Engineer: The binder covers a patch of the hydrolase TatD from Gammaproteobacteria, made mostly of loops with aromatic, polar and charged side chains.

The target sequence is: MKFTDSHCHLDFNAFTPKGSASTNLLLEQCAKESIHQIIVPAVRPDNWQNVLSLAHHNKNQPLSGCNVFACLGIHPWFLEGLAQKNLDDLAQKIVENKTQIIAIGEAGLDGVIAKQQDNINQQMLFFEFQLNLAQQHQLPIIVHHRRTHNETITLLKQVKVSRGGIIHAFSGSYQQACQYIDLGFKLGIGGTITYPRAEKTIKAIKRLPLSSLVLETDAPSMPLNGFQGEDNSPLRVIDVFEKLAELRQESKEEIAEKIEDNISTLFQLAQR

The starting nanobody is: EVQLVESGGGLVQAGGSLRLSCVASGIISLNVPNAWYRQPPGNERDWVATIADDYTTYADSVKGRFTVSRDNAKNTLYLQMNSLEPEDTATYYCWDDFLDIWGQGTLVTVSS

Predicted structure:
């Protein structure tokens, strides 16, 4: 069985305390555990080049066994001081690096941050712009959502992204999941399902088609139940998978194969 | 069981400084957003500052005076408060975004 972590901030300080040597060791460990792909979304203008460089350097190590893929975007947590110029810069960066990236992201809406910073209008403007970029460039989009399902779904209906994307760290009802699936999106299944408090999300995941699911960690954040107090890791994607397999009726081999097919189809990885 | 414990509050004169600490007992989610809130007497709890990885944001009323920081090795969140004003008088709470848990609070009183 092979695994993909569809959402990991591998460029963050938790994974680079001694520079690239630390990251390379982690990637070798992932490969030994059959984690052969990691998708790394950017979050703000000053980390775009770090994410691109990480994927580029990984490409030059053909025997590592774990491939790293870059996405470019602006995350709703990091909008302070940003304006239209930064969106124009993103658009230019995408054109310049089209062959180096597999998606737009991470983008979206965060209701907690919106309340803290009173910036929901800025978040919606930035998200809508990035949805339009995804459609213009025929790329999937990696979507952040927190306490904003209605607003997120409304914008996804208004700006249809024909390549779909991933609803990252999905948490919600079966009905909400179906709305995203009908819009062409896969659901990112992370460590949330290891927590008893996630009953609504767990009930949804038991019913959802396997064709709608992808695995993720959101490392170094979002530690799994039983791993609190440690930085999360792309190595934990196997623990997310084991929990998903406990919740489902299909064989582990069928689940793993279908999820890998979902990733390959969404990002067209057979052409890379 | 995870608990957040604030400390460092007290009585201080206007213009003074305090440093608040928030220590997690046994389980803290490193590299997730953490925040400070405050509740002035008789008022609702107000957001003060957030830290996510190296990224920090502040309420307008405290910008330039307060600094949030984190020591992941010690599982400790800090709030450095400078140039304190009587309007800063409140119970200060730390909040862990991932677990959605609050500390018990530490009282800061700023006298004129």
């Amino acid at each position: 069985m092979k695994f993909t972590d569809s959402h990991c901030h591998l460029d963050f300080n938790a994974f680079t305390p001694k520079g690239s040597a630390s990251t390379n060791l982690l990637l070798e460990q992932c490969a030994k555990e059959s984690i052969h792909q990691i998708i790394v979304p950017a979050v703000r203008p000053d980390n775009w080049q770090n994410v691109l460089s990480l994927a580029h350097h990984n490409k030059n190590q053909p025997l590592s066994g774990c491939n790293v893929f870059a996405c470019l975007g602006i995350h709703p947590w990091f909008l302070e001081g940003l304006a239209q110029k930064n969106l124009d810069d993103l658009a230019q960066k995408i054109v310049e690096n089209k062959t180096q990236i597999i998606a737009i992201g991470e983008a979206g809406l965060d209701g907690v941050i919106a309340k803290q910073q009173d910036n929901i209008n800025q978040q919606m403007l930035f998200f809508e712009f990035q949805l339009n970029l995804a459609q213009q460039h025929q790329l999937p989009i990696i979507v952040h959502h927190r306490r904003t399902h209605n607003e997120t779904i409304t914008l996804l209906k208004q700006v249809k992204v024909s390549r779909g994307g991933i609803i990252h760290a999905f948490s919600g009802s079966y009905q909400q999941a179906c709305q995203y699936i009908d819009l062409g999106f896969k659901l990112g299944i992370g460590g949330t399902i290891t927590y008893p408090r996630a009953e609504k999300t767990i009930k949804a995941i038991k019913r959802l088609p396997l064709s709608s699911l992808v695995l993720e960690t959101d490392a170094p954040s979002m530690p799994l139940n039983g791993f609190q107090g440690e930085d999360n890791s792309p190595l934990r994607v196997i623990d997310v998978f084991e929990k998903l397999a406990e919740l489902r009726q299909e064989s582990k081999e069928e689940i793993a194969e279908k999820i890998e097919d979902n990733i390959s189809t969404l990002f067209q990885l057979a052409q890379r | 069981e995870v608990q957040l414990v604030e400390s460092g509050g007290g009585l201080v004169q206007a213009g003074g400084s305090l440093r608040l600490s928030c220590v997690a007992s046994g389980i803290i989610s490193l590299n997730v957003p953490n925040a400070w809130y405050r509740q002035p007497p008789g008022n609702e709890r107000d957001w003060v500052a957030t830290i996510a990885d190296d990224y920090t944001t502040y309420a307008d009323s405290v910008k330039g005076r307060f600094t949030v920081s984190r020591d992941n090795a010690k599982n400790t969140l800090y709030l450095q408060m400078n140039s304190l004003e009587p309007e800063d008088t409140a119970t200060y709470y730390c909040w862990d975004d991932f677990l959605d848990i609050w500390g018990q609070g530490t009282l800061v009183t700023v006298s004129s």

Analyst: Numbering is sequential along each chain, without an antibody scheme. Nothing here has been made or measured; all structures and outcomes are computed.

Engineer: The binder's Tyr55, in CDR2, rests against the target's Trp77 and Phe78. Quick check on Y55V: predicted gain, loss, or wash?

Analyst: Loss. No reliable pose emerges, so any explanation is tentative, but valine may be too short to cover those rings.

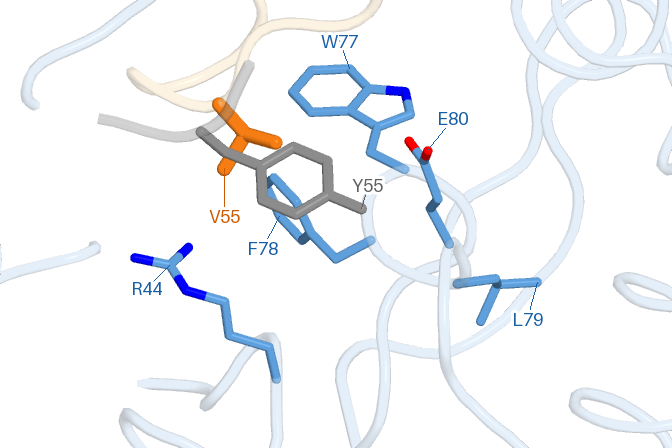
Y55V near the target's Trp77 and Phe78, with the old side chain gray, the new one orange and target residues blue. Here and below, any dashes link polar atoms that lie close in one sampled model; the text goes by what most predictions agree on, which may be fewer bonds.

Engineer: Thr57, also in CDR2, hydrogen-bonds to the target's Gln117. Is the binder with T57S predicted to be weaker or stronger?

Analyst: Stronger, and it becomes the running best. Serine only grazes Gln117, so the contacts don't explain the gain.

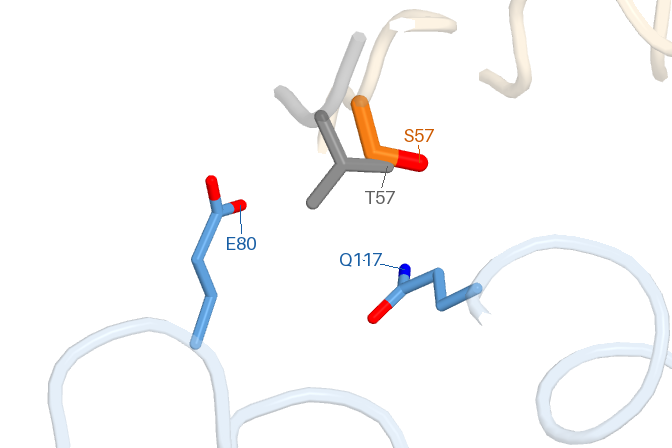
T57S with the target's Glu80 and Gln117.

Engineer: Asp53 in CDR2 touches the target's Phe12 and hydrogen-bonds to Ser221. Is the D53E variant a weaker or stronger partner in the predictions?

Analyst: Stronger, it appears, so the change stays. Glutamate keeps Phe12 and reaches the target's Pro220, while the binder's Asp54 also meets Phe12. The extra packing may outweigh losing the hydrogen bond and approaching the target's like-charged Asp231.

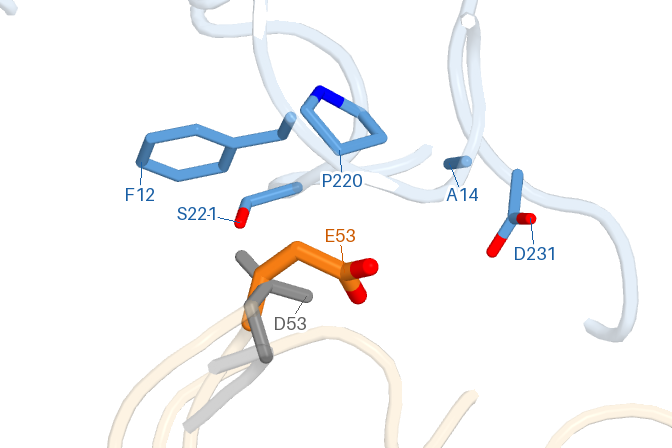
D53E among the target's Phe12, Pro220, Ser221 and Asp231.

Engineer: Asp97 in CDR3 forms salt bridges with the target's Arg146 and Arg147. Is D97Y a predicted improvement over the running best?

Analyst: No, it's a step backward. The pose shifts, and tyrosine lies against the target's Trp77 and Arg146, with hydrogen bonds to Asp110 and Arg146. These apparently cannot replace the charge pairing.

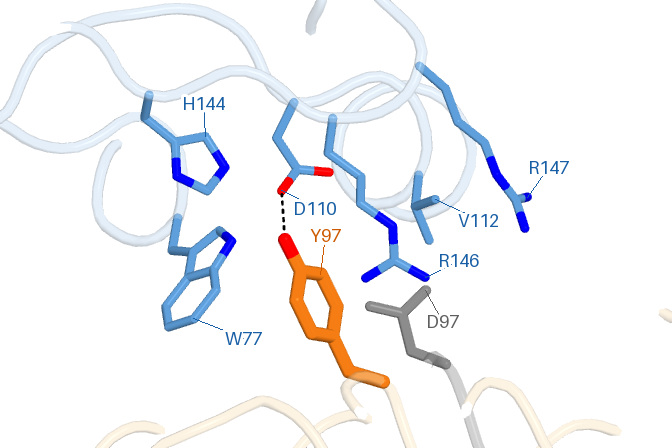
D97Y with the target's Trp77, Asp110, Arg146 and Arg147.

Engineer: Pro33 in CDR1 sits against the target's Trp77. For predicted binding, is P33L a gain, loss, or wash?

Analyst: Gain, and it joins T57S and D53E in the running best. Leucine touches both Trp77 and Arg146, and the binder's Asp97 adds a backbone hydrogen bond with Arg147, though Asn31 loses its bond to the target's Asp231. Leucine probably fills the space better.

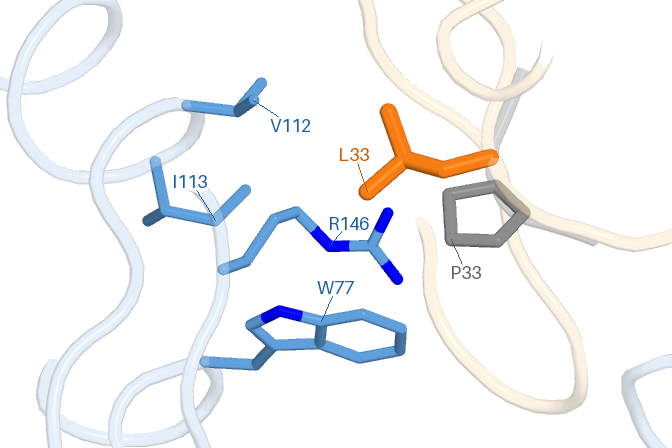
P33L beside the target's Trp77 and Arg146.

Engineer: Leu33 now contacts Trp77 and Arg146. Weaker or stronger in the model: the binder with L33I?

Analyst: Much weaker. Isoleucine touches the same pair, but the binder's Asp97 stops packing against Arg146. Branching nearer the backbone may fit poorly, though the contacts hardly explain so large a drop.

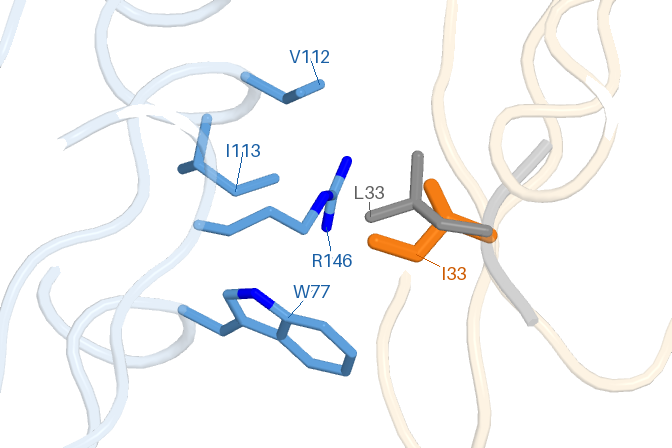
L33I with the target's Trp77, Val112, Ile113 and Arg146.

Engineer: Ile28 in CDR1 just brushes the target's Gln228. Is the I28L variant expected to be a weaker or stronger partner?

Analyst: Apparently neither, so isoleucine stays. Leucine makes equally faint contact, suggesting this position contributes little.

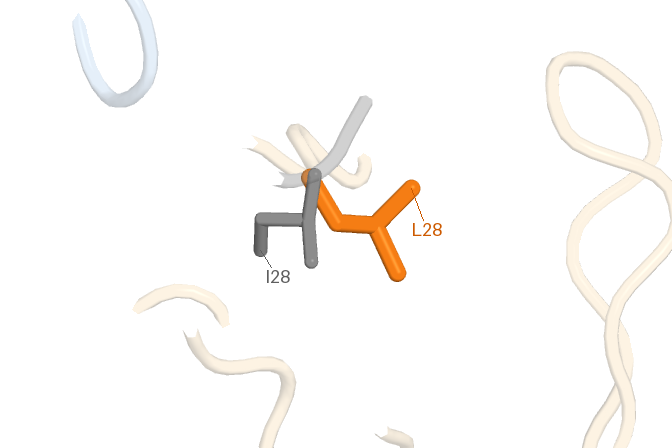
I28L, with no target residue near enough to draw.

Engineer: Back to Asp97, with its two salt bridges and backbone hydrogen bond. Is D97N a computed improvement over the running best?

Analyst: No, it's a large step backward. The pose moves, asparagine makes just a hydrogen bond to Arg146, and the binder's Asn31 and Val32 lose contacts. Asparagine is nearly aspartate's shape, so this result and the tyrosine one both point to the negative charge.

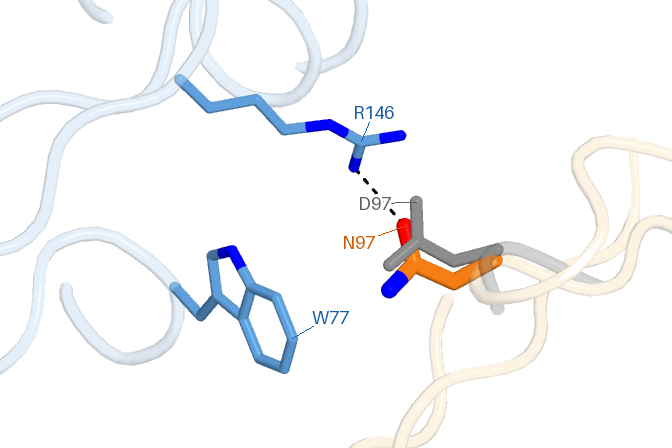
D97N near the target's Trp77 and Arg146, with the old binder laid onto the new pose.

Engineer: In the running best, Tyr55 touches the target's Trp77, Phe78 and Ile113 and hydrogen-bonds to Gln117. Y55S: predicted gain, loss, or wash?

Analyst: A heavy loss. Serine keeps only Phe78, and the binder's Asn31 and Glu53 also lose contacts. A hydroxyl without the ring presumably cannot span this surface.

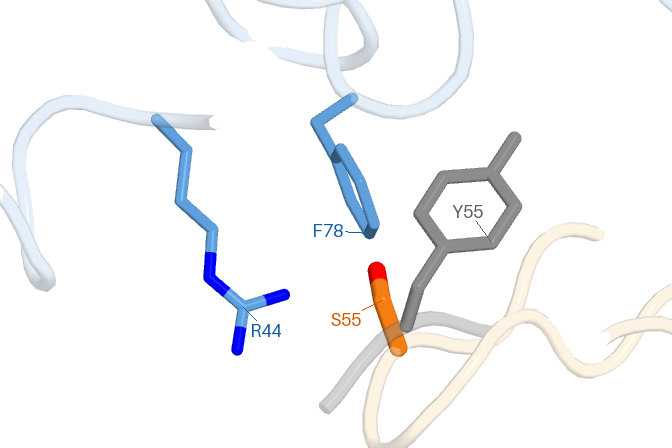
Y55S near the target's Arg44 and Phe78, with the old binder overlaid on the new pose.

Engineer: Leu99 in CDR3 leans on the target's Arg197. Does the binder with L99V come out weaker or stronger in the predictions?

Analyst: Neither, and leucine stays. Valine also meets Arg197, so the shorter side chain seems sufficient.

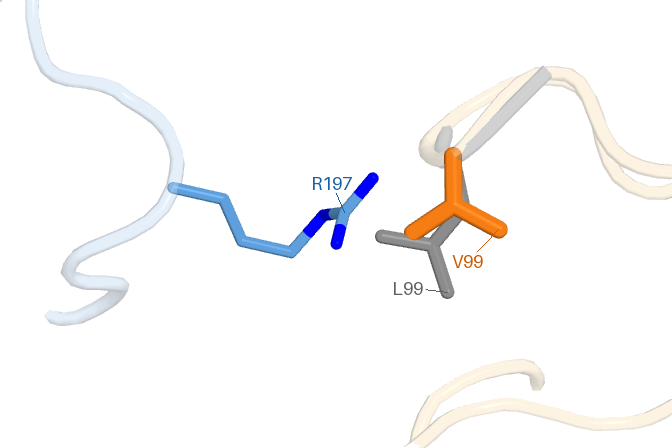
L99V next to the target's Arg197.

Engineer: Take Leu33 again, against Trp77 and Arg146. Is the L33N variant modelled as a weaker or stronger partner?

Analyst: Far weaker, it appears. Asparagine keeps only Trp77, and the binder's Asp97 loses its packing on Arg146 and its backbone bond with Arg147. A polar amide probably substitutes poorly for leucine's hydrocarbon.

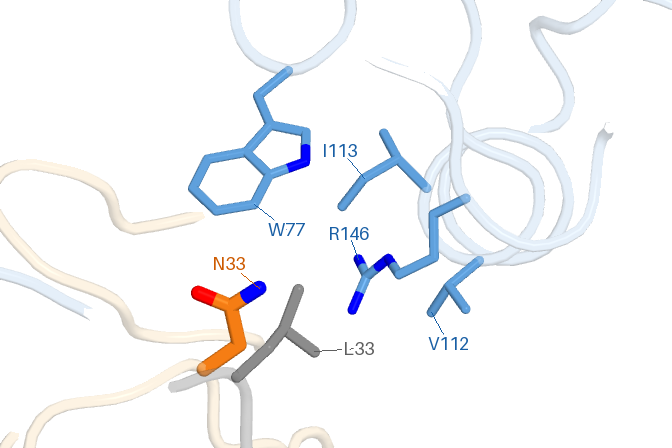
L33N with the target's Trp77 and Arg146.

Engineer: L33E puts an acid in that spot by Trp77 and Arg146. Is it a predicted improvement over the running best?

Analyst: No, it's far behind, and the model finds no trustworthy pose. Despite the nearby arginine, a charge may be costly beside the tryptophan ring.

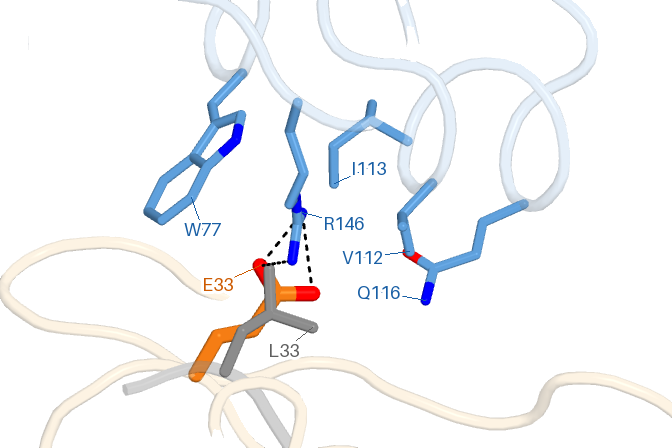
L33E among the target's Trp77, Val112, Ile113 and Arg146.

Engineer: L33Y offers Trp77 and Arg146 an aromatic ring in place of leucine. Expected gain, loss, or wash?

Analyst: A large loss, again without a dependable pose. Tyrosine may simply be too bulky.

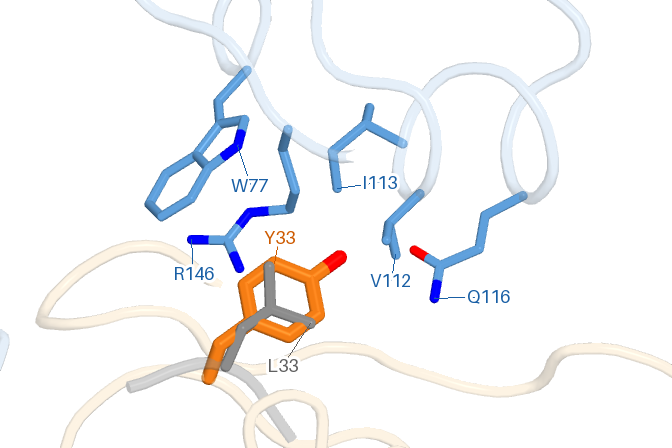
L33Y near the target's Trp77 and Arg146, with the variant laid onto the earlier design's pose.

Engineer: Y55M replaces the tyrosine that meets Trp77, Phe78, Ile113 and Gln117. Is predicted binding weaker or stronger?

Analyst: Much weaker. Methionine still touches Trp77 and Phe78 but misses Ile113 and the Gln117 hydrogen bond. Taken with valine and serine, this suggests the site needs tyrosine's broad ring, and perhaps its hydroxyl too.

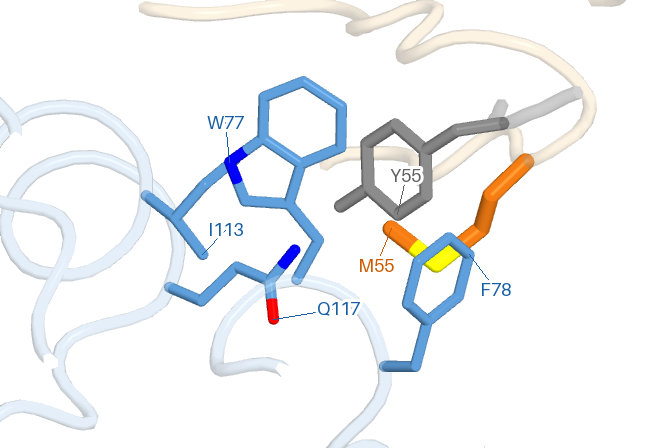
Y55M with the target's Trp77, Phe78, Ile113 and Gln117.

Engineer: Which design is best overall?

Analyst: P33L/D53E/T57S, which is predicted to bind far better than the start and has a confidently modelled interface.

Its sequence is: EVQLVESGGGLVQAGGSLRLSCVASGIISLNVLNAWYRQPPGNERDWVATIAEDYTSYADSVKGRFTVSRDNAKNTLYLQMNSLEPEDTATYYCWDDFLDIWGQGTLVTVSS

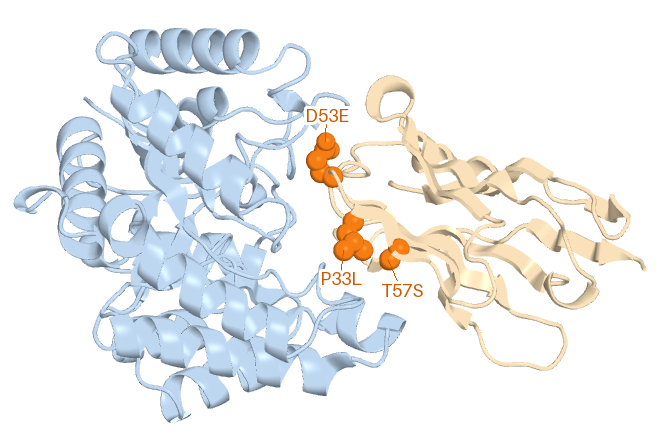
The whole final complex, with the target pale blue, the binder pale orange and the changed side chains as orange spheres.

Engineer: What does this target want from a binder?

Analyst: The predictions favor tyrosine at binder position 55 over the target's Trp77 and Phe78, leucine at 33 against Trp77 and Arg146, and aspartate at 97 paired with Arg146 and Arg147. They also prefer glutamate at 53, reaching Pro220, and serine at 57, for unclear reasons. Positions 28 and 99 tolerate the conservative changes tried.

The binder's Tyr37 and Thr50 hydrogen-bond to the target's Gln116, while its Lys63 and Asp100 pair with Glu80 and Arg147, though no variant probes these. The predictions argue against removing the ring at 55, neutralizing 97, or placing a polar, charged, aromatic or beta-branched side chain at 33.